Antibody Fv variants against an EthD domain-containing protein

An arginine on a helix is the most distinctive residue of this site on the target, an EthD domain-containing protein from Actinomycetes. The starting antibody Fv meets it with both acidic and nonpolar side chains. All structures here, and the direction of every change in binding, come from computation and have not been checked by experiment.

Target sequence: MIKLVAVVRRKEDIGFEEFQHLWCEEHPQLVLQMPGVRRYSQNLAFEGRTRTWPLDGVAEVWFDDKRAVREAFASEAGAAATEHEKTFAGEVTWFLAEEIAYERGTEQ

Starting design: VH: EVTLKESGPALVKPTQTLTLTCTFSGFSLTTEGAAVGWIRQPPGKALEWLANIYYNDKKYYNPSLKNRLTISKDTSKNQVVLTMTNMDPVDTATYYCARIYIFAFDVWGQGTMVTVSS VL: DIQMTQSPSSLSASVGDRVTITCLASEDNYGFHAWYQQKPGKAPKLLIYAADDLQSGVPSRFSGSGSGTDYTLTISSLQPEDFATYYCQQGSYKSSTFGGGTKVEIK

Computed backbone of the complex, before any changes:
């Protein structure tokens, strides 16, 4: 299983609330229609009054393998998701990753 | 085995309409995600994309040529047809059809040379 | 409106040389870049798709790399049958754009 990690900076001409609406309320339904998506999560940077974060959010999309990623993004649903991304994203960078996760044991 | 073959006239006069047929086998344009495209190449020049058609009848055209191009399919005959209006000598080229997979052209026809002259 | 800048336009090399060809796209498209080989009088042949996936039947001396807008085709050890013209291509659901081509010639 592999993960696509996308780092997002919003368009300069939209604010936090519009970005949150487009990315967190509209975009997920498009991503979840893509073939082969096993899981989708979004990490929305907190709206900063006194602290400036280096980016606006991070998306994570899980797939079985690299071929599944290509087929998903080459699908009609993938094209729709990519097109919708242009309504809120000013800059997106991405990479494929193997997730290495650590968890504390729950000893009784 | 996947194959594609272009057919149509070798000679067209200026202002006439070109009609090219792509006949393919080894895949069906009814399969989800299936698509065929057209590409041309003037003698000694680079490849130029013309149009794509998808299994669900969605069609996309090179913006510089969109007013002159029409693409259609007949899935029962395994055919895709490209029509290009108002031909000019600069449109002299080899015309290819190709199968689309992962936005790439993975299998090509042999091409058909179309000459536009008086 | 995506533009592709392919370089060099031509190069001379000897059998056994490592050859590198580059393509710069005006926009990132999630790595849907392909590379093609074309010999005179023949249709193009797909070598690499999705930036770094080798097409079935293509020798392993061909490899693709890159991300974002910068993509590279590498031939690790040039063979006599590799003297040809190479094209890059960026594809999307709605469009496709080819680079200007690179002619690889025998030195």
């Amino acid at each position: 299983m592999i993960k696509l990690v996308a780092v997002v900076r919003r368009k300069e001409d939209i604010g936090f609330e519009e970005f949150q609406h487009l990315w967190c309320e509209e975009h997920p339904q498009l991503v979840l229609q893509m073939p082969g998506v096993r899981r989708y999560s979004q990490n929305l940077a907190f709206e900063g009054r006194t602290r400036t974060w280096p980016l606006d959010g991070v998306a994570e999309v899980w797939f079985d393998d690299k071929r599944a990623v290509r087929e998903a993004f080459a699908s009609e649903a993938g094209a729709a998701a990519t097109e919708h991304e242009k309504t809120f994203a000013g800059e997106v960078t991405w990479f494929l990753a193997e997730e290495i996760a650590y968890e504390r044991g729950t000893e009784q | 085995e996947v194959t594609l073959k272009e057919s149509g006239p070798a000679l067209v006069k200026p202002t006439q309409t070109l009609t090219l047929t792509c006949t393919f086998s080894g895949f069906s344009l009814t399969t989800e995600g299936a698509a065929v495209g057209w590409i041309r190449q003037p003698p000694g020049k680079a490849l130029e994309w013309l149009a794509n058609i998808y299994y669900n009848d969605k069609k996309y055209y090179n913006p510089s040529l969109k007013n002159r191009l029409t693409i259609s399919k007949d899935t029962s005959k395994n055919q895709v047809v490209l029509t290009m209006t108002n031909m000019d000598p600069v449109d002299t080229a080899t015309y290819y059809c190709a199968r689309i997979y992962i936005f790439a052209f993975d299998v090509w026809g042999q091409g058909t040379m179309v000459t536009v002259s008086s | 409106d995506i533009q592709m800048t392919q370089s060099p336009s031509s190069l001379s090399a000897s059998v056994g040389d490592r050859v590198t060809i580059t393509c710069l796209a005006s926009e990132d498209n999630y790595g849907f870049h392909a590379w093609y080989q074309q010999k005179p009088g023949k249709a193009p042949k797909l070598l690499i798709y999705a930036a770094d996936d080798l097409q079935s039947g293509v020798p392993s001396r061909f490899s693709g790399s890159g991300s974002g807008t910068d993509y590279t085709l590498t031939i690790s050890s040039l063979q006599p049958e590799d003297f040809a013209t190479y094209y890059c291509q960026q594809g999307s659901y709605k469009s496709s754009t080819f680079g200007g081509g690179t002619k690889v010639e025998i030195k």

Numbering runs sequentially along each chain and follows no antibody scheme. Binder residues are marked VH or VL, and unmarked residues belong to the target. The arginine is R70, part of a largely helical surface running from K66 to K86, with W94 on a neighbouring strand. Each design is made from and compared with the reference, the best design up to that point.

The first design is VL A50E + Y93K. In the starting design, VL A50 in CDR-L2 rests against R70, and VL Y93 in CDR-L3 lies across S75, E76 and A79. The pair is predicted to weaken binding and is not kept. The complex cannot be modelled reliably, so the new contacts are unknown. Both mutations put a charge where an uncharged side chain was packing, and either could be responsible.

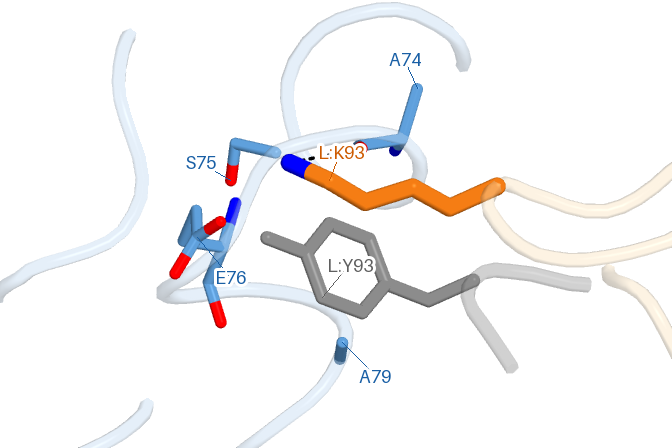
VL Y93K near target A74, S75, E76 and A79, with the old side chain in gray, the new one in orange and target residues in blue. Throughout, dashed lines are the polar contacts of just the one model drawn; the text goes by what most predictions agree on, which may be fewer bonds.

VL Y30R + G31E changes adjacent positions in CDR-L1. VL Y30 touches T82 and W94 and hydrogen-bonds to E85, while VL G31 only grazes W94. This pair is expected to help, and the design becomes the reference. VL R30 forms a salt bridge with E85, hydrogen-bonds to T82 and lies against F73 and T82, while VL E31 takes over the packing against W94. Elsewhere, VH Y101 loses a hydrogen bond to R67. The gain may come from giving E85 an oppositely charged partner while keeping W94 covered, though this design does not separate the two mutations.

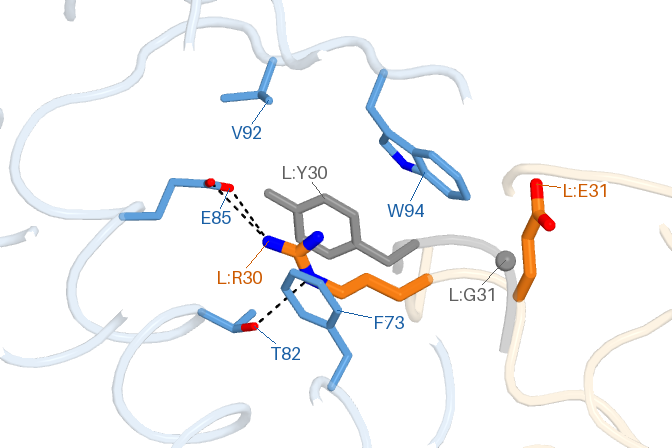
VL Y30R + G31E with target F73, T82, E85, V92 and W94.

VL A50Y replaces the alanine that sits against R70 and, in the current reference, also hydrogen-bonds to it through the backbone. Binding is predicted to weaken, so alanine stays. The tyrosine reaches both K66 and R70, but the contacts around it shift: VL Y49 gives up a hydrogen bond to R67 and engages R70 instead, and VH Y101 loses its hydrogen bond to E71. A large ring here probably disturbs its neighbours more than its own contacts can repay.

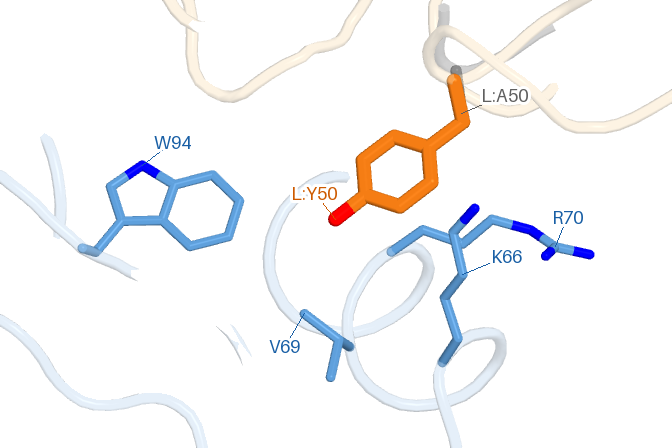
VL A50Y with target K66, V69, R70 and W94.

In CDR-H3, VH Y101F removes the hydroxyl from a tyrosine that hydrogen-bonds to E71. The mutation is expected to hurt and is dropped. Phenylalanine makes only a glancing contact with R67 and has no side-chain donor to offer E71. The value of this tyrosine therefore seems to lie in its polar tip, which suits a charged stretch of the helix.

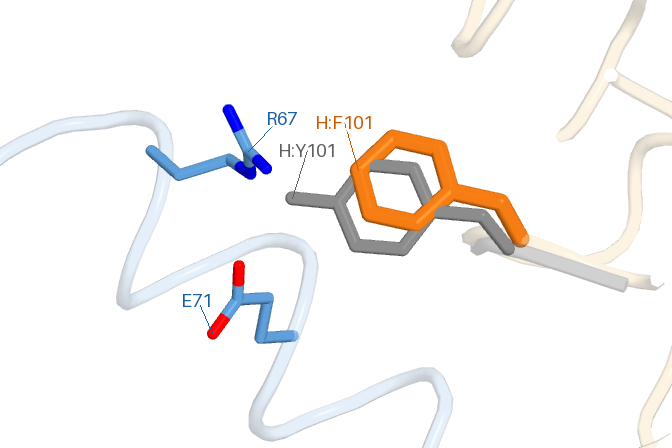
VH Y101F beside target R67 and E71.

VL Y93G takes away the side chain that covers S75, E76 and A79. The prediction is weaker binding, and the reference keeps its tyrosine. No dependable model of the bound variant is available to show the new contacts. Lost packing is a plausible cause, and glycine may also make CDR-L3 more flexible.

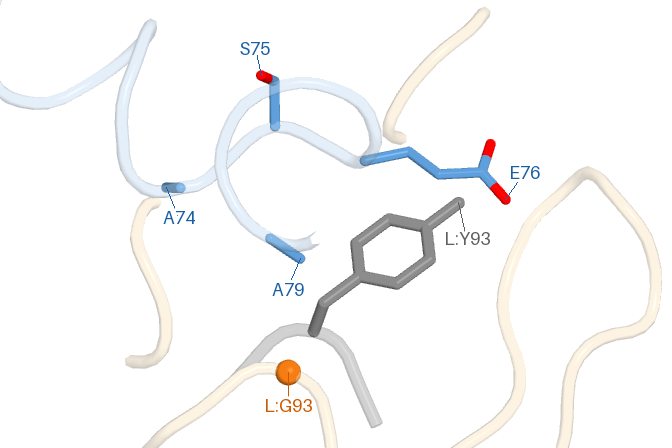
VL Y93G with target A74, S75, E76 and A79.

VL H33V + S92T alters a residue in CDR-L1 and another in CDR-L3, neither in steady contact with the target. Together they are predicted to strengthen binding, and both pass into the new reference. The valine and threonine make no lasting contact either, so the contacts do not explain the result. An indirect effect on loop shape is possible, since these positions adjoin the interface residues VL F32 and VL Y93.

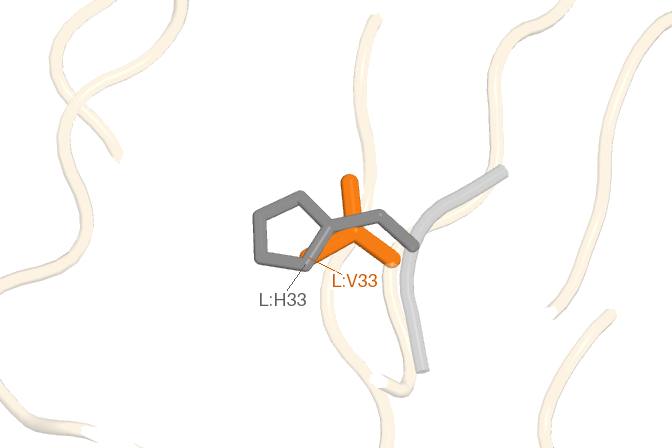
VL H33V, with no target residue near enough to be drawn.

VL R30Y puts the starting tyrosine back while retaining VL E31. The arginine it replaces touches F73, packs against and hydrogen-bonds to T82, and pairs with E85. The reversal is expected to hurt, so arginine remains. Tyrosine again touches T82 and W94, but offers E85 a neutral hydrogen bond in place of a salt bridge. This single mutation shows that the predictions prefer arginine here in its own right, probably because its charge complements E85.

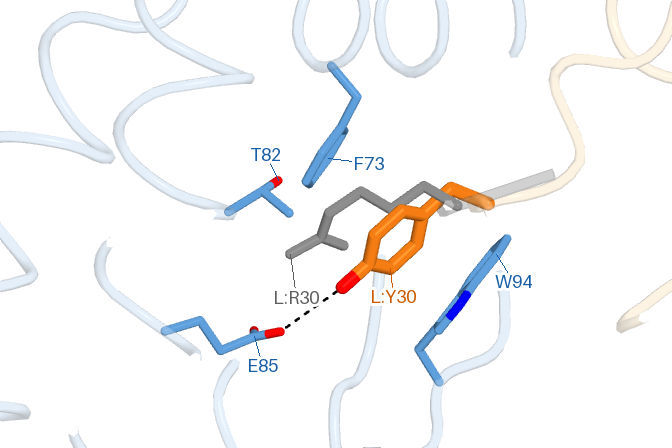
VL R30Y with target F73, T82, E85 and W94.

VH F103W + VL D52E enlarges a side chain on each chain. VH F103 in CDR-H3 rests on A74, and VL D52 in CDR-L2 forms salt bridges with K66 and R70. Predicted binding is about the same, and the reference stands. The tryptophan spreads over F73, A74 and A79 and hydrogen-bonds to the A74 backbone, while the glutamate preserves the salt bridges. VL Y93 gains a hydrogen bond to E76, and VL A50 loses its backbone bond to R70. The added contacts bring no net benefit, either because both mutations are neutral or because their effects cancel.

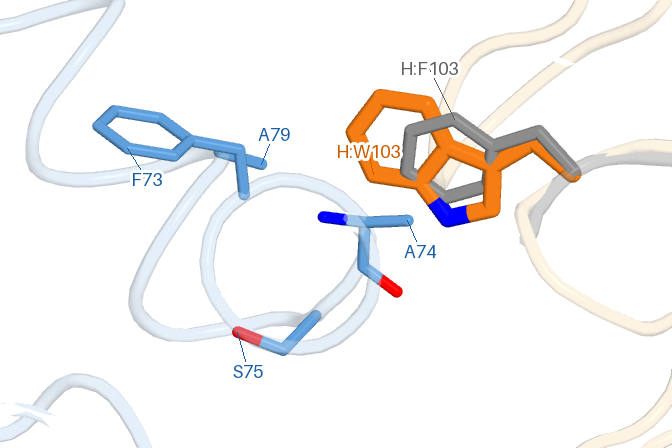
VH F103W with target F73, A74, S75 and A79.

VL F32W swaps the CDR-L1 phenylalanine that lies against F73 and A74 for tryptophan. It is predicted to weaken binding greatly and is not carried forward. The variant cannot be placed on the target with confidence, so any explanation is tentative. The phenyl ring may already fill the space beside the helix, leaving too little for an indole.

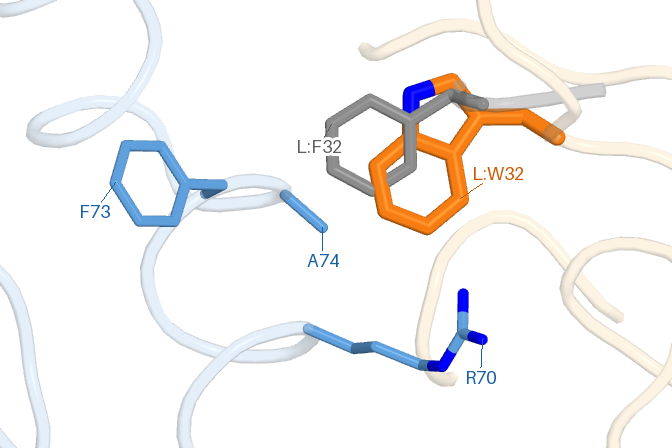
VL F32W beside target R70, F73 and A74.

VH F103L exchanges the aromatic ring resting on A74 for a branched aliphatic side chain. This is expected to help, and leucine joins the reference. It touches A74 just as phenylalanine does, so the contacts alone give no reason for the gain. Leucine may simply fit more comfortably against the small alanine, an idea compatible with the lack of benefit from the tryptophan design at this position.

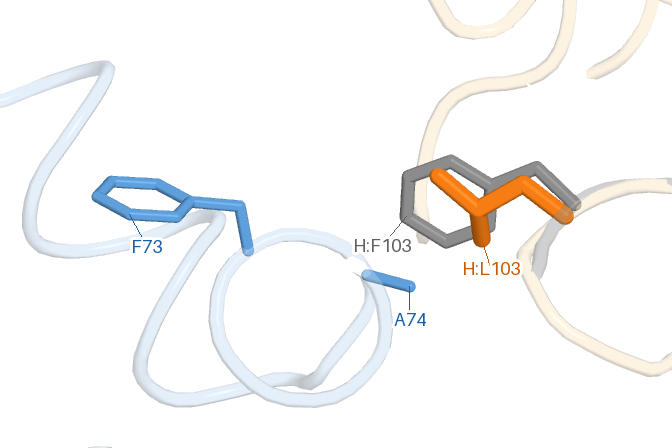
VH F103L with target F73 and A74.

VL R30K + E31G changes the arginine that engages F73, T82 and E85, along with the glutamate that lies against W94. Little change in binding is predicted, and neither mutation is adopted. Lysine keeps the salt bridge with E85 and the packing against T82, but not the F73 contact or the T82 hydrogen bond. Glycine has no steady contact, and the backbone bond from VL A50 to R70 also disappears. Taken with VL R30Y, this suggests that a positive charge facing E85 is the main requirement at these two positions, although the paired mutations could mask each other.

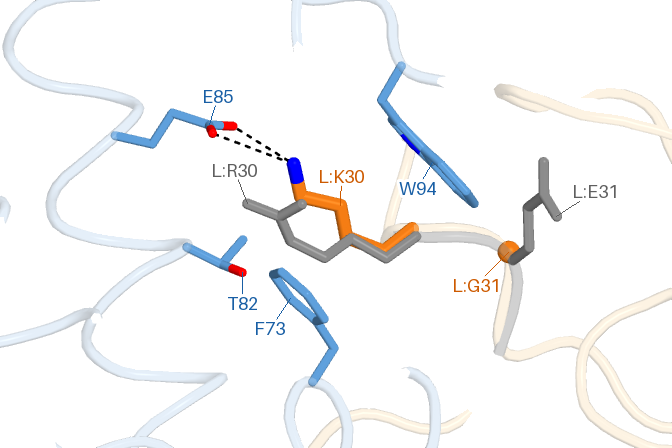
VL R30K + E31G with target F73, T82, E85 and W94.

VL Y93G is now made in a reference that has since acquired VL V33, VL T92 and VH L103. The tyrosine still lies over S75, E76 and A79. Here the mutation is expected to hurt severely, and it is discarded. Glycine makes no stable contact with the target, and VL R30 loses its hydrogen bond to T82. The ring thus appears to supply packing of its own and perhaps to steady the nearby CDR-L1 contacts.

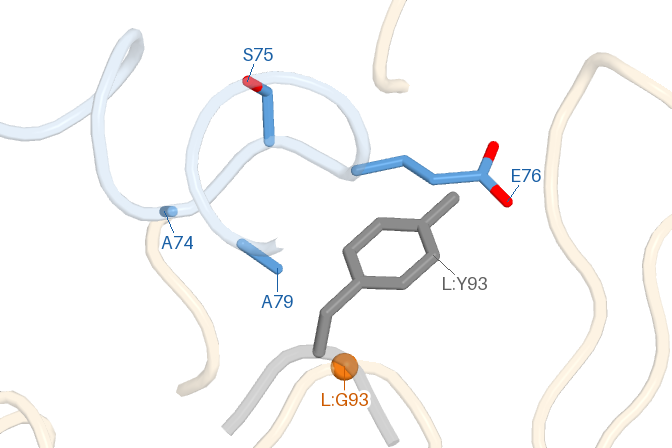
VL Y93G near target A74, S75, E76 and A79.

VL T92S restores the starting serine at a position where threonine has no steady target contact. The mutation is expected neither to help nor to hurt, so threonine stays. Serine does not engage the target either. Since the two residues appear interchangeable, the earlier predicted gain from VL H33V + S92T most likely comes from the valine.

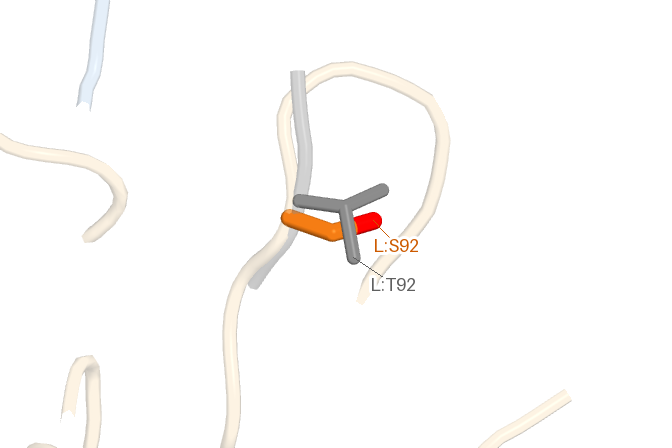
VL T92S, with no target residue close enough to show.

VH L103M + VL F32W changes side chains that share a patch: VH L103 touches A74, and VL F32 touches F73 and A74. The combination is predicted to weaken binding sharply, and the reference is unchanged. Methionine still meets A74, and tryptophan reaches R70 as well as F73 and A74. However, VL R30 loses its F73 contact and its hydrogen bond to T82, and VL E31 comes away from W94. The indole probably displaces CDR-L1, which agrees with the large predicted loss for VL F32W alone. The effect of methionine cannot be separated out.

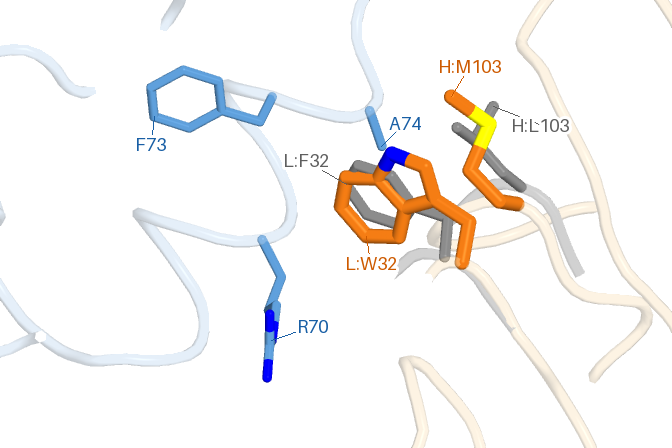
VH L103M + VL F32W with target R70, F73 and A74.

In CDR-H2, VH N56Y replaces an asparagine that hydrogen-bonds to E76. The change is expected to hurt, and asparagine is retained. Tyrosine finds no consistent partner on the target. Its hydroxyl could donate a hydrogen bond in principle, but it sits much farther from the backbone than the asparagine amide and probably misses E76.

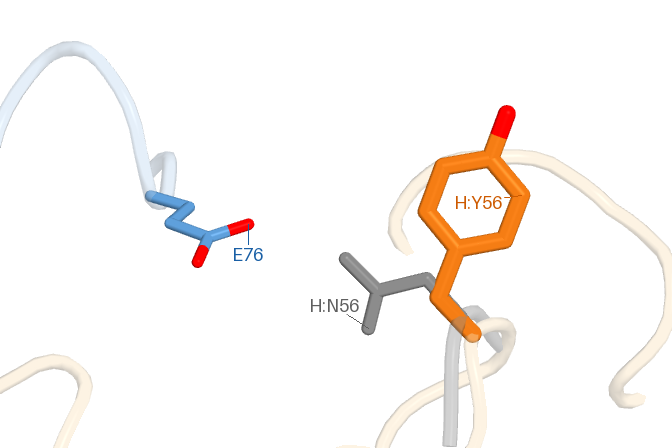
VH N56Y beside target E76.

The best design overall carries VH F103L together with VL Y30R + G31E + H33V + S92T. It is predicted to bind far more strongly than the starting design, and its interface is modelled with moderate confidence.

Final design: VH: EVTLKESGPALVKPTQTLTLTCTFSGFSLTTEGAAVGWIRQPPGKALEWLANIYYNDKKYYNPSLKNRLTISKDTSKNQVVLTMTNMDPVDTATYYCARIYILAFDVWGQGTMVTVSS VL: DIQMTQSPSSLSASVGDRVTITCLASEDNREFVAWYQQKPGKAPKLLIYAADDLQSGVPSRFSGSGSGTDYTLTISSLQPEDFATYYCQQGTYKSSTFGGGTKVEIK

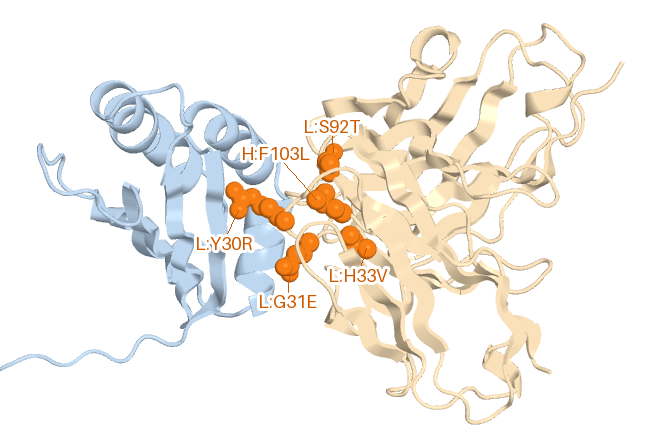
The whole final complex, with the target in pale blue, the binder in pale orange and the side chains that differ from the start as orange spheres.

Against this target, the predictions favor closely fitted packing around F73, A74 and A79, with phenylalanine at VL 32, leucine at VH 103 and tyrosine at VL 93. The surrounding target glutamates are best met by a positive charge at VL 30 for E85, a tyrosine hydroxyl at VH 101 for E71 and a short amide at VH 56 for E76. Beside R70, a small alanine is preferred at VL 50. Valine at VL 33 also appears favorable, despite making no steady contact. The final model adds salt bridges from VL D52 to K66 and R70, VL D53 to R70, VH K58 to E76 and VL E27 to K86, with VH I102 against R70 and E71 and VL E31 against W94, though none of these is tested alone.

The predictions argue against tryptophan at VL 32, tyrosine at VL 30, VL 50 or VH 56, glycine at VL 93 and loss of the VH 101 hydroxyl. Overall, they favor matching the site's charges and hydrogen bonds with side chains that fit the available space over adding bulk to touch more of the target.